Side-chain swaps in a minibinder against a Saccharospirillum Hsp90 ATPase activator homologue

Target sequence: MVTLFHQVDIDAPAARIWEQLTTRTGLQSWWSGTVSIAGGDSWRFTSSDLEAPITVRVVEEEPDLRLEWLCVQGAPDWENTLILWTLKRAKQGFSVCLEHRDWRLDEASLAAENTRWGERLIKLRANCHHNDELPHNDDDLSVWT

Starting binder, 67 residues: FPEELKKEVEELKEKVRKGEIPKIDAFYEHHKLRKKFEKKAKTPEEKAELEKLMEILQEEIQKVLNQ

The predicted pose of the binder on its target:
Amino acid sequence: MVTLFHQVDIDAPAARIWEQLTTRTGLQSWWSGTVSIAGGDSWRFTSSDLEAPITVRVVEEEPDLRLEWLCVQGAPDWENTLILWTLKRAKQGFSVCLEHRDWRLDEASLAAENTRWGERLIKLRANCHHNDELPHNDDDLSVWT
Amino acid sequence: FPEELKKEVEELKEKVRKGEIPKIDAFYEHHKLRKKFEKKAKTPEEKAELEKLMEILQEEIQKVLNQ
Repeated sequence: MVTLFHQVDIDAPAARIWEQLTTRTGLQSWWSGTVSIAGGDSWRFTSSDLEAPITVRVVEEEPDLRLEWLCVQGAPDWENTLILWTLKRAKQGFSVCLEHRDWRLDEASLAAENTRWGERLIKLRANCHHNDELPHNDDDLSVWT
Repeated sequence: FPEELKKEVEELKEKVRKGEIPKIDAFYEHHKLRKKFEKKAKTPEEKAELEKLMEILQEEIQKVLNQ
């Protein structure tokens, strides 16, 4: 079985990075499709670059440190794979590591998924660096201040 | 350890074969089984047996619930 490894360094507080990985609004900010709640502890992801919607279940959670998603529904190759997020303190902010484990494909067959994870992590980093402030007035206008 | 693991694997396989569990829950039970016995597997032989049984179980879940 194959594991894809990705890492980005994010100069932001752990709590901000954690929010981006553990809330619908946070996930939606960097996921290039839609994110919806699929149950009390599950997320559903759609995207034009996925053959089918993916459902993950949160199976381990250590706040600000470690998060595990089990893919329980989706394309057959994604099913029963594990996505592990870890945050490690770096000189500036945190090193955010992703491992997508238990692929039943060879590494060459995963080249496109490997590229897509790289793109997702770059978007995650950009959003963490951009969202240091309180919500903009556009958000307030949607609710009427 | 090996006999306990084999028993629990066969129990989940039977639930899958009988249609008593949906695929989403079967994968979660598979994951819980792996975590439980990963903590107990100490020798390379025990770890290899665990991986073999987890692979067989995963294949059964996909085979039966994709029909």

The target is the Activator of Hsp90 ATPase homologue 1/2-like C-terminal domain-containing protein of Saccharospirillum, or possibly one domain of it. The site lies mostly on its strands, where nonpolar V59, L70 and V72 accompany polar R57, E68, N80 and D102; loops contribute E79 and R104. The binder meets this surface with helix 2, which carries F27, Y28, H31 and R34, and helix 3, which carries Q58 and Q62.

All structures and binding effects described here are computed, and however plausible, none has been measured. Each variant is made from and compared with the best design so far, called the parent.

1. A26M replaces a helix 2 alanine that has no persistent contact with the target. Versus the parent, this variant is predicted to be the stronger binder, and the swap is kept. M26 also stays off the target, but binder H30 now rests against target N80 and binder Q58 hydrogen-bonds to target R104, while binder K23 loses its contact and salt bridge with target E79. The methionine may act indirectly, by adjusting how the helices sit.

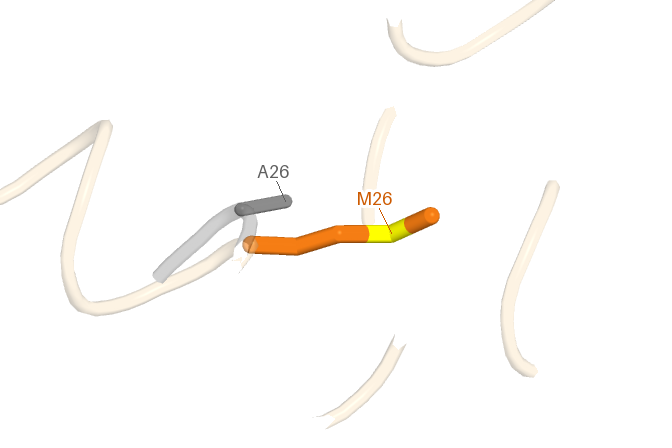
A26M, with the old side chain in gray and the new in orange; target residues, blue in close-ups, are too distant to appear here. Dashes in these pictures mark polar contacts in a single prediction; only those that persist from model to model count as bonds in the text.

2. Y28D replaces a helix 2 tyrosine lying against target R57, V59 and L70. With this swap, predicted affinity falls, so Y28 stays. The aspartate forms a salt bridge with target R57 but reaches neither V59 nor L70. A charge pair apparently does not repay the loss of nonpolar cover from the ring.

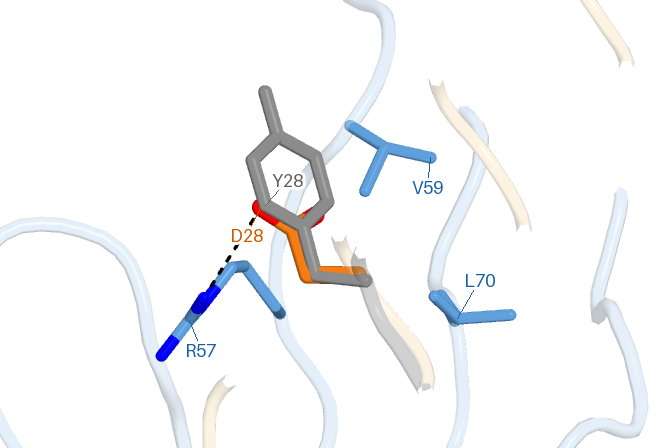
Y28D with target R57, V59 and L70.

3. F27R changes the helix 2 phenylalanine that nestles against target V72, E79 and N80. The variant is flagged as far looser in the prediction and is dropped. No reliable bound arrangement emerges, so its contacts cannot be described. A flexible, charged side chain is probably a poor substitute for a flat ring here, even beside an acidic residue.

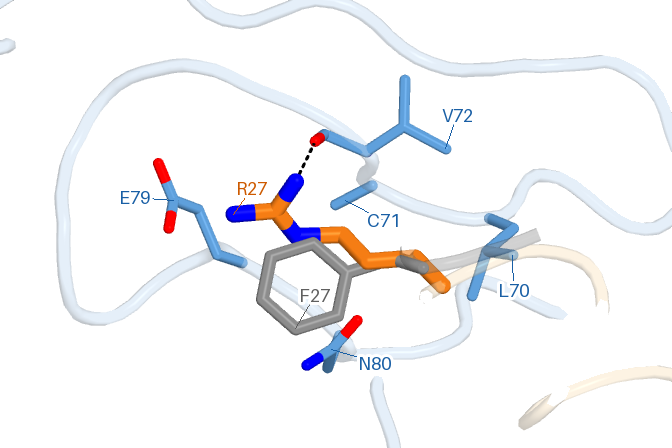
F27R with target L70, C71, V72, E79 and N80.

4. Q58N shortens a helix 3 glutamine that touches target N80 and R104 and hydrogen-bonds to the latter. The takeaway is that predicted binding improves, and this variant becomes the parent. N58 hydrogen-bonds to target N80 instead, and binder R34 picks up a salt bridge with target D102. The shorter amide seems well placed to pair with the target's asparagine.

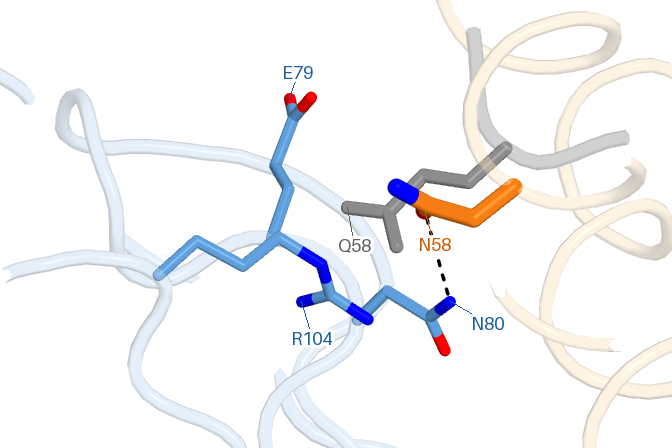
Q58N with target E79, N80 and R104.

5. H31F replaces a helix 2 histidine resting on target V59 and L70. Versus the parent, the variant is expected to bind about equally well, and it is not adopted. F31 keeps both contacts and extends to target L82, suggesting that extra nonpolar contact alone gains little here.

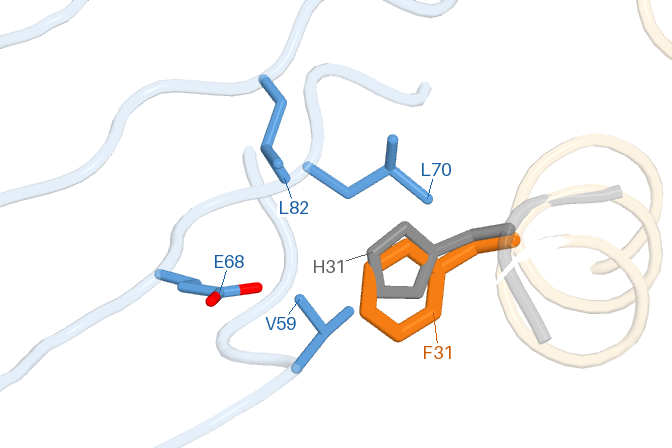
H31F with target V59, E68, L70 and L82.

6. H31Y/N58K changes both the histidine over target V59 and L70 and the asparagine bonded to target N80. With this pair, modelled affinity falls, and the parent stands. Y31 adds contact with target L82 and a hydrogen bond to target E68. K58 touches target N80 without the hydrogen bond and brings its positive charge against target R104, while binder E55 loses its packing on that arginine. Repulsion is a plausible cause, though this variant alone cannot separate the swaps.

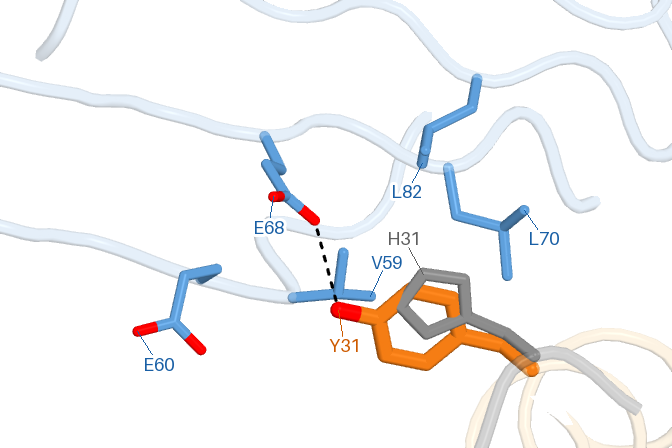
H31Y with target V59, E60, E68, L70 and L82.

7. Y28W/R34M alters two helix 2 residues, the tyrosine on target R57 and V59 and the arginine paired with target D102. The prediction flags the variant as much looser, and neither swap is kept. W28 retains the tyrosine's partners, whereas M34 has no lasting target contact. The missing salt bridge is the likelier explanation, but a cost from the bulkier ring cannot be excluded.

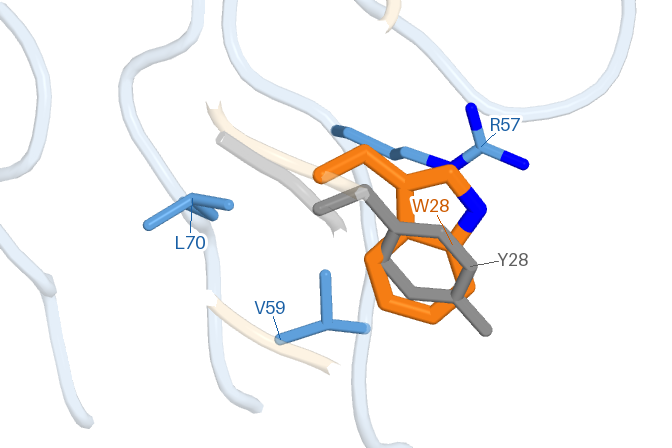
Y28W with target R57, V59 and L70.

8. F27R recurs, now in the parent carrying N58, where the ring still meets target V72, E79 and N80. Predicted binding deteriorates sharply, and F27 remains. Again the binder cannot be placed with confidence, which suggests that the change on helix 3 does not relieve its dependence on this ring.

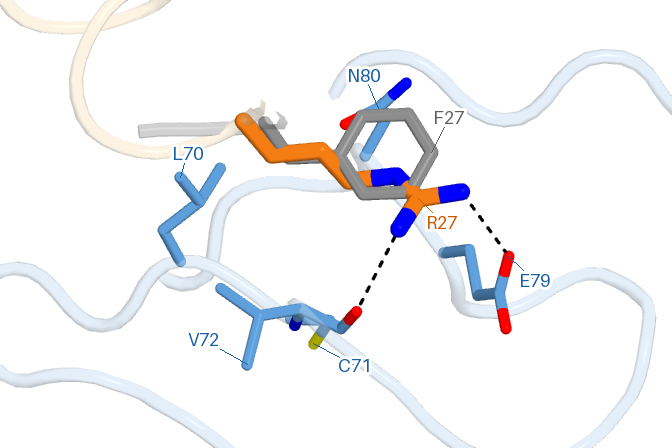
F27R beside target L70, C71, V72, E79 and N80.

9. E51A trims a helix 3 glutamate that touches target M1. Versus the parent, the variant is computed to be about as good a binder, and E51 is retained. The alanine makes no consistent target contact, so the interaction with M1 appears dispensable.

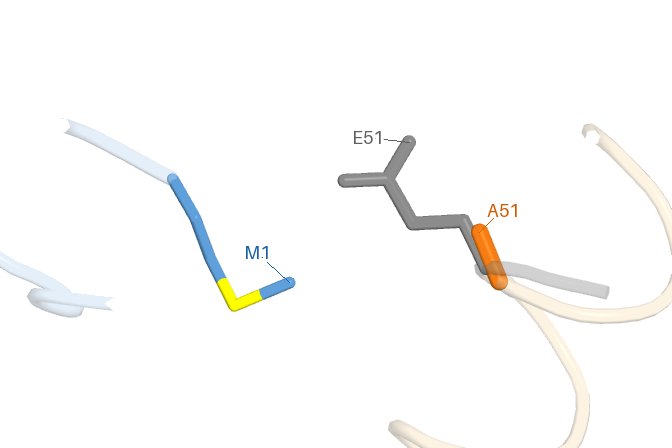
E51A with target M1.

10. E55Q neutralizes a helix 3 glutamate that lies against target R104 and forms a salt bridge with it. With this swap, predicted affinity falls, and the parent is unchanged. Q55 no longer engages the target. Because the two side chains are nearly the same size, the charge is probably what matters.

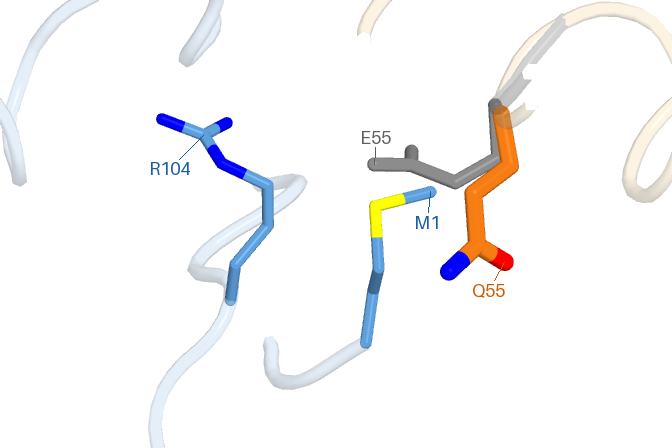
E55Q with target M1 and R104.

11. N58I puts a branched, nonpolar residue in place of the asparagine bonded to target N80. It registers as far looser in the model and is discarded. I58 touches N80 but its side chain cannot hydrogen-bond. Packing is also lost between binder F27 and target V72, and between binder E55 and target R104, so the swap may both remove a polar link and unsettle nearby contacts.

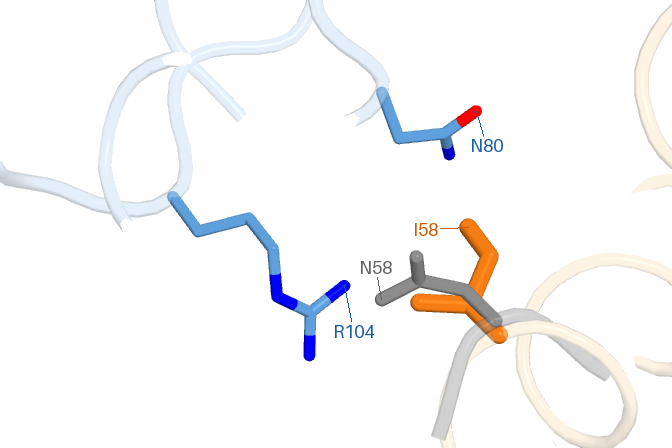
N58I with target N80 and R104.

12. E55Y exchanges the glutamate paired with target R104 for an aromatic residue. The upshot is that predicted binding deteriorates, so E55 stays. Although a tyrosine can stack on arginine, Y55 finds no stable partner, apparently leaving the lost salt bridge uncompensated.

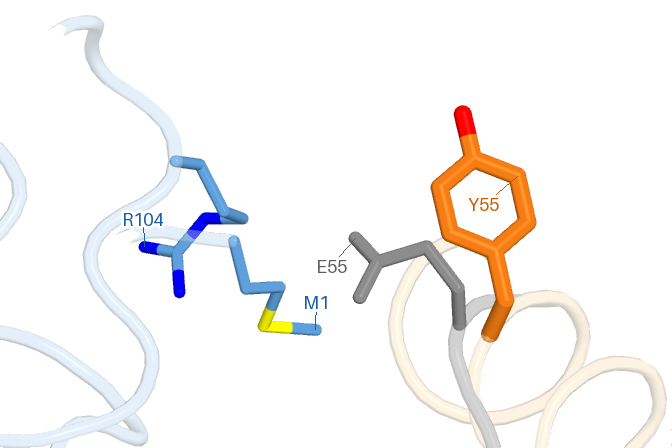
E55Y with target M1 and R104.

13. N58K, this time alone, replaces the hydrogen-bond partner of target N80. Versus the parent, it is predicted to be a much weaker binder and is set aside. K58 still touches N80, but lacks the bond and sits near the like charge of target R104. Since uncharged isoleucine also fares badly, losing the short amide is the likely shared cause, with repulsion perhaps adding to it.

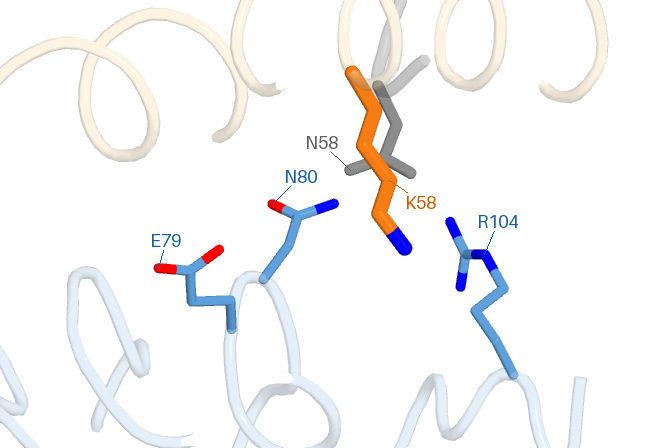
N58K with target E79, N80 and R104.

14. E55W places a tryptophan where the glutamate pairs with target R104. With this swap, computed affinity drops, and the parent is kept. W55 lies against target M1 and R104 but offers no negative charge. Like glutamine and tyrosine, it points to the salt bridge as the useful feature of this position.

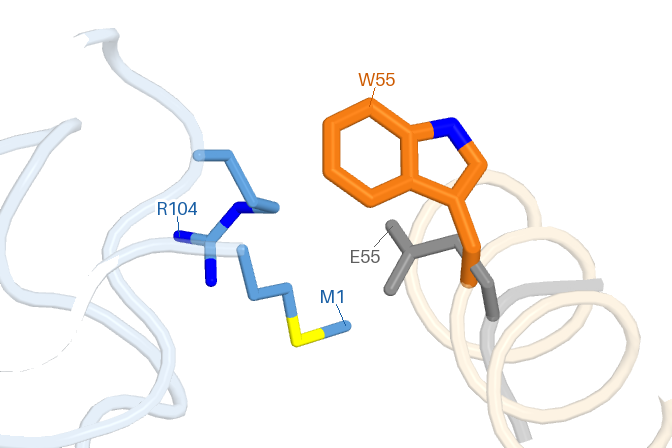
E55W with target M1 and R104.

15. F27L substitutes a smaller nonpolar side chain for the ring on target V72, E79 and N80. The variant is flagged as far looser in predicted binding and is not taken forward. L27 touches the same residues, although binder E55 loses its packing against target R104. These contacts hardly explain so large an effect; the ring's size and flat shape may be what counts.

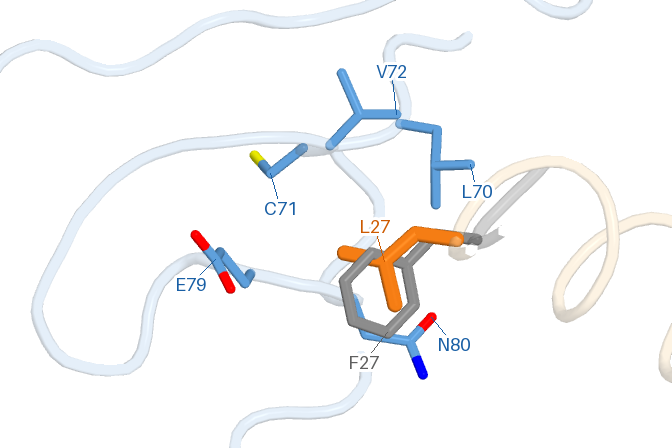
F27L with target L70, C71, V72, E79 and N80.

16. H31Y/N66H changes the histidine on target V59 and L70 together with a helix 3 asparagine that has no regular target partner. Here predicted binding improves, and both swaps enter the parent. Y31 covers target V59, L70 and L82 and hydrogen-bonds to target E68, while H66 hydrogen-bonds to target E79. Either new bond could contribute. The milder loss in variant 6 than in variant 13 hints that Y31 helps, but neither swap is tested alone in this parent.

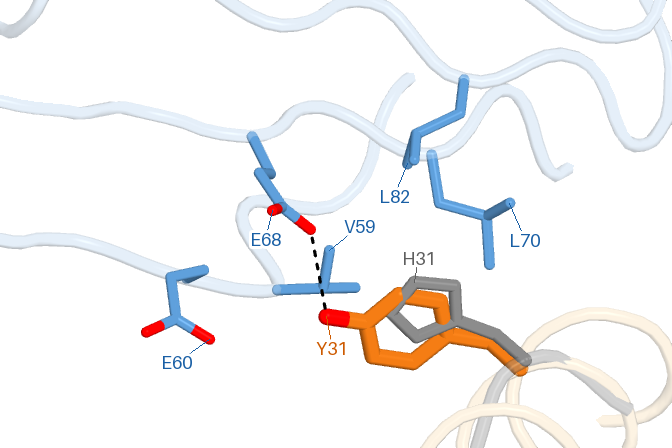
H31Y beside target V59, E60, E68, L70 and L82.

17. I24V/Y28F shortens a helix 2 isoleucine that grazes target V72 and Q73, and removes the hydroxyl from the tyrosine on target R57 and V59. Versus the parent, the variant is predicted to bind about as well, and neither swap is adopted. V24 just brushes target V72, and F28 keeps the tyrosine's contacts. Unless the two effects cancel, neither the extra methyl group nor the hydroxyl seems to matter much.

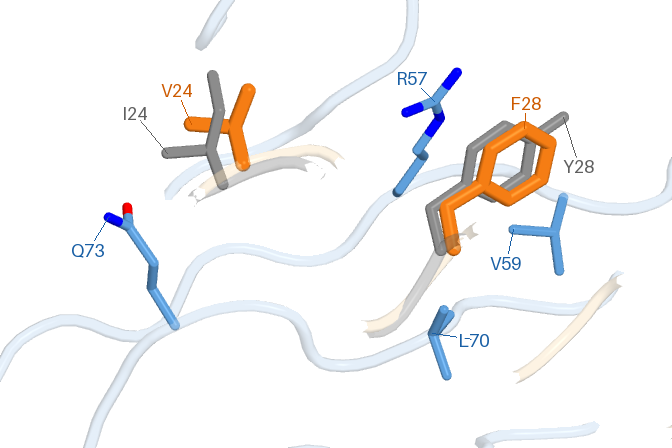
I24V/Y28F with target R57, V59, L70 and Q73.

The best design overall is variant 16, which carries A26M/H31Y/Q58N/N66H. It has a confidently modelled interface and is predicted to bind far better than the starting binder.

Final sequence: FPEELKKEVEELKEKVRKGEIPKIDMFYEHYKLRKKFEKKAKTPEEKAELEKLMEILNEEIQKVLHQ

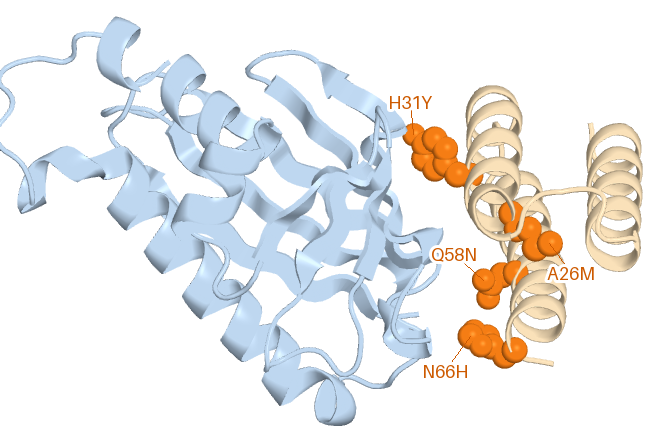
The final complex, with the target in pale blue, the binder in pale orange and the side chains that differ from the start as orange spheres.

Against this target, the predictions favor a row of aromatic residues on binder helix 2, supported by specific polar pairs. Position 27 prefers phenylalanine against target V72, E79 and N80. Position 28 appears to need a ring over target R57 and V59, with tyrosine or phenylalanine both serving. On helix 3, the favored residues are a short amide at 58, bonded to target N80, and a negative charge at 55, facing target R104. Binder R34 is probably worth keeping opposite target D102. Binder Y31 and H66 are favored as a pair, bonding to target E68 and E79, and binder M26 seems to help indirectly. Binder positions 24 and 51 appear tolerant of trimming.

The predictions argue against arginine or leucine at binder position 27, aspartate at 28, isoleucine or lysine at 58, and uncharged residues at 55. Merely touching the same target residues appears insufficient when a swap gives up a ring's shape, a hydrogen bond or a complementary charge.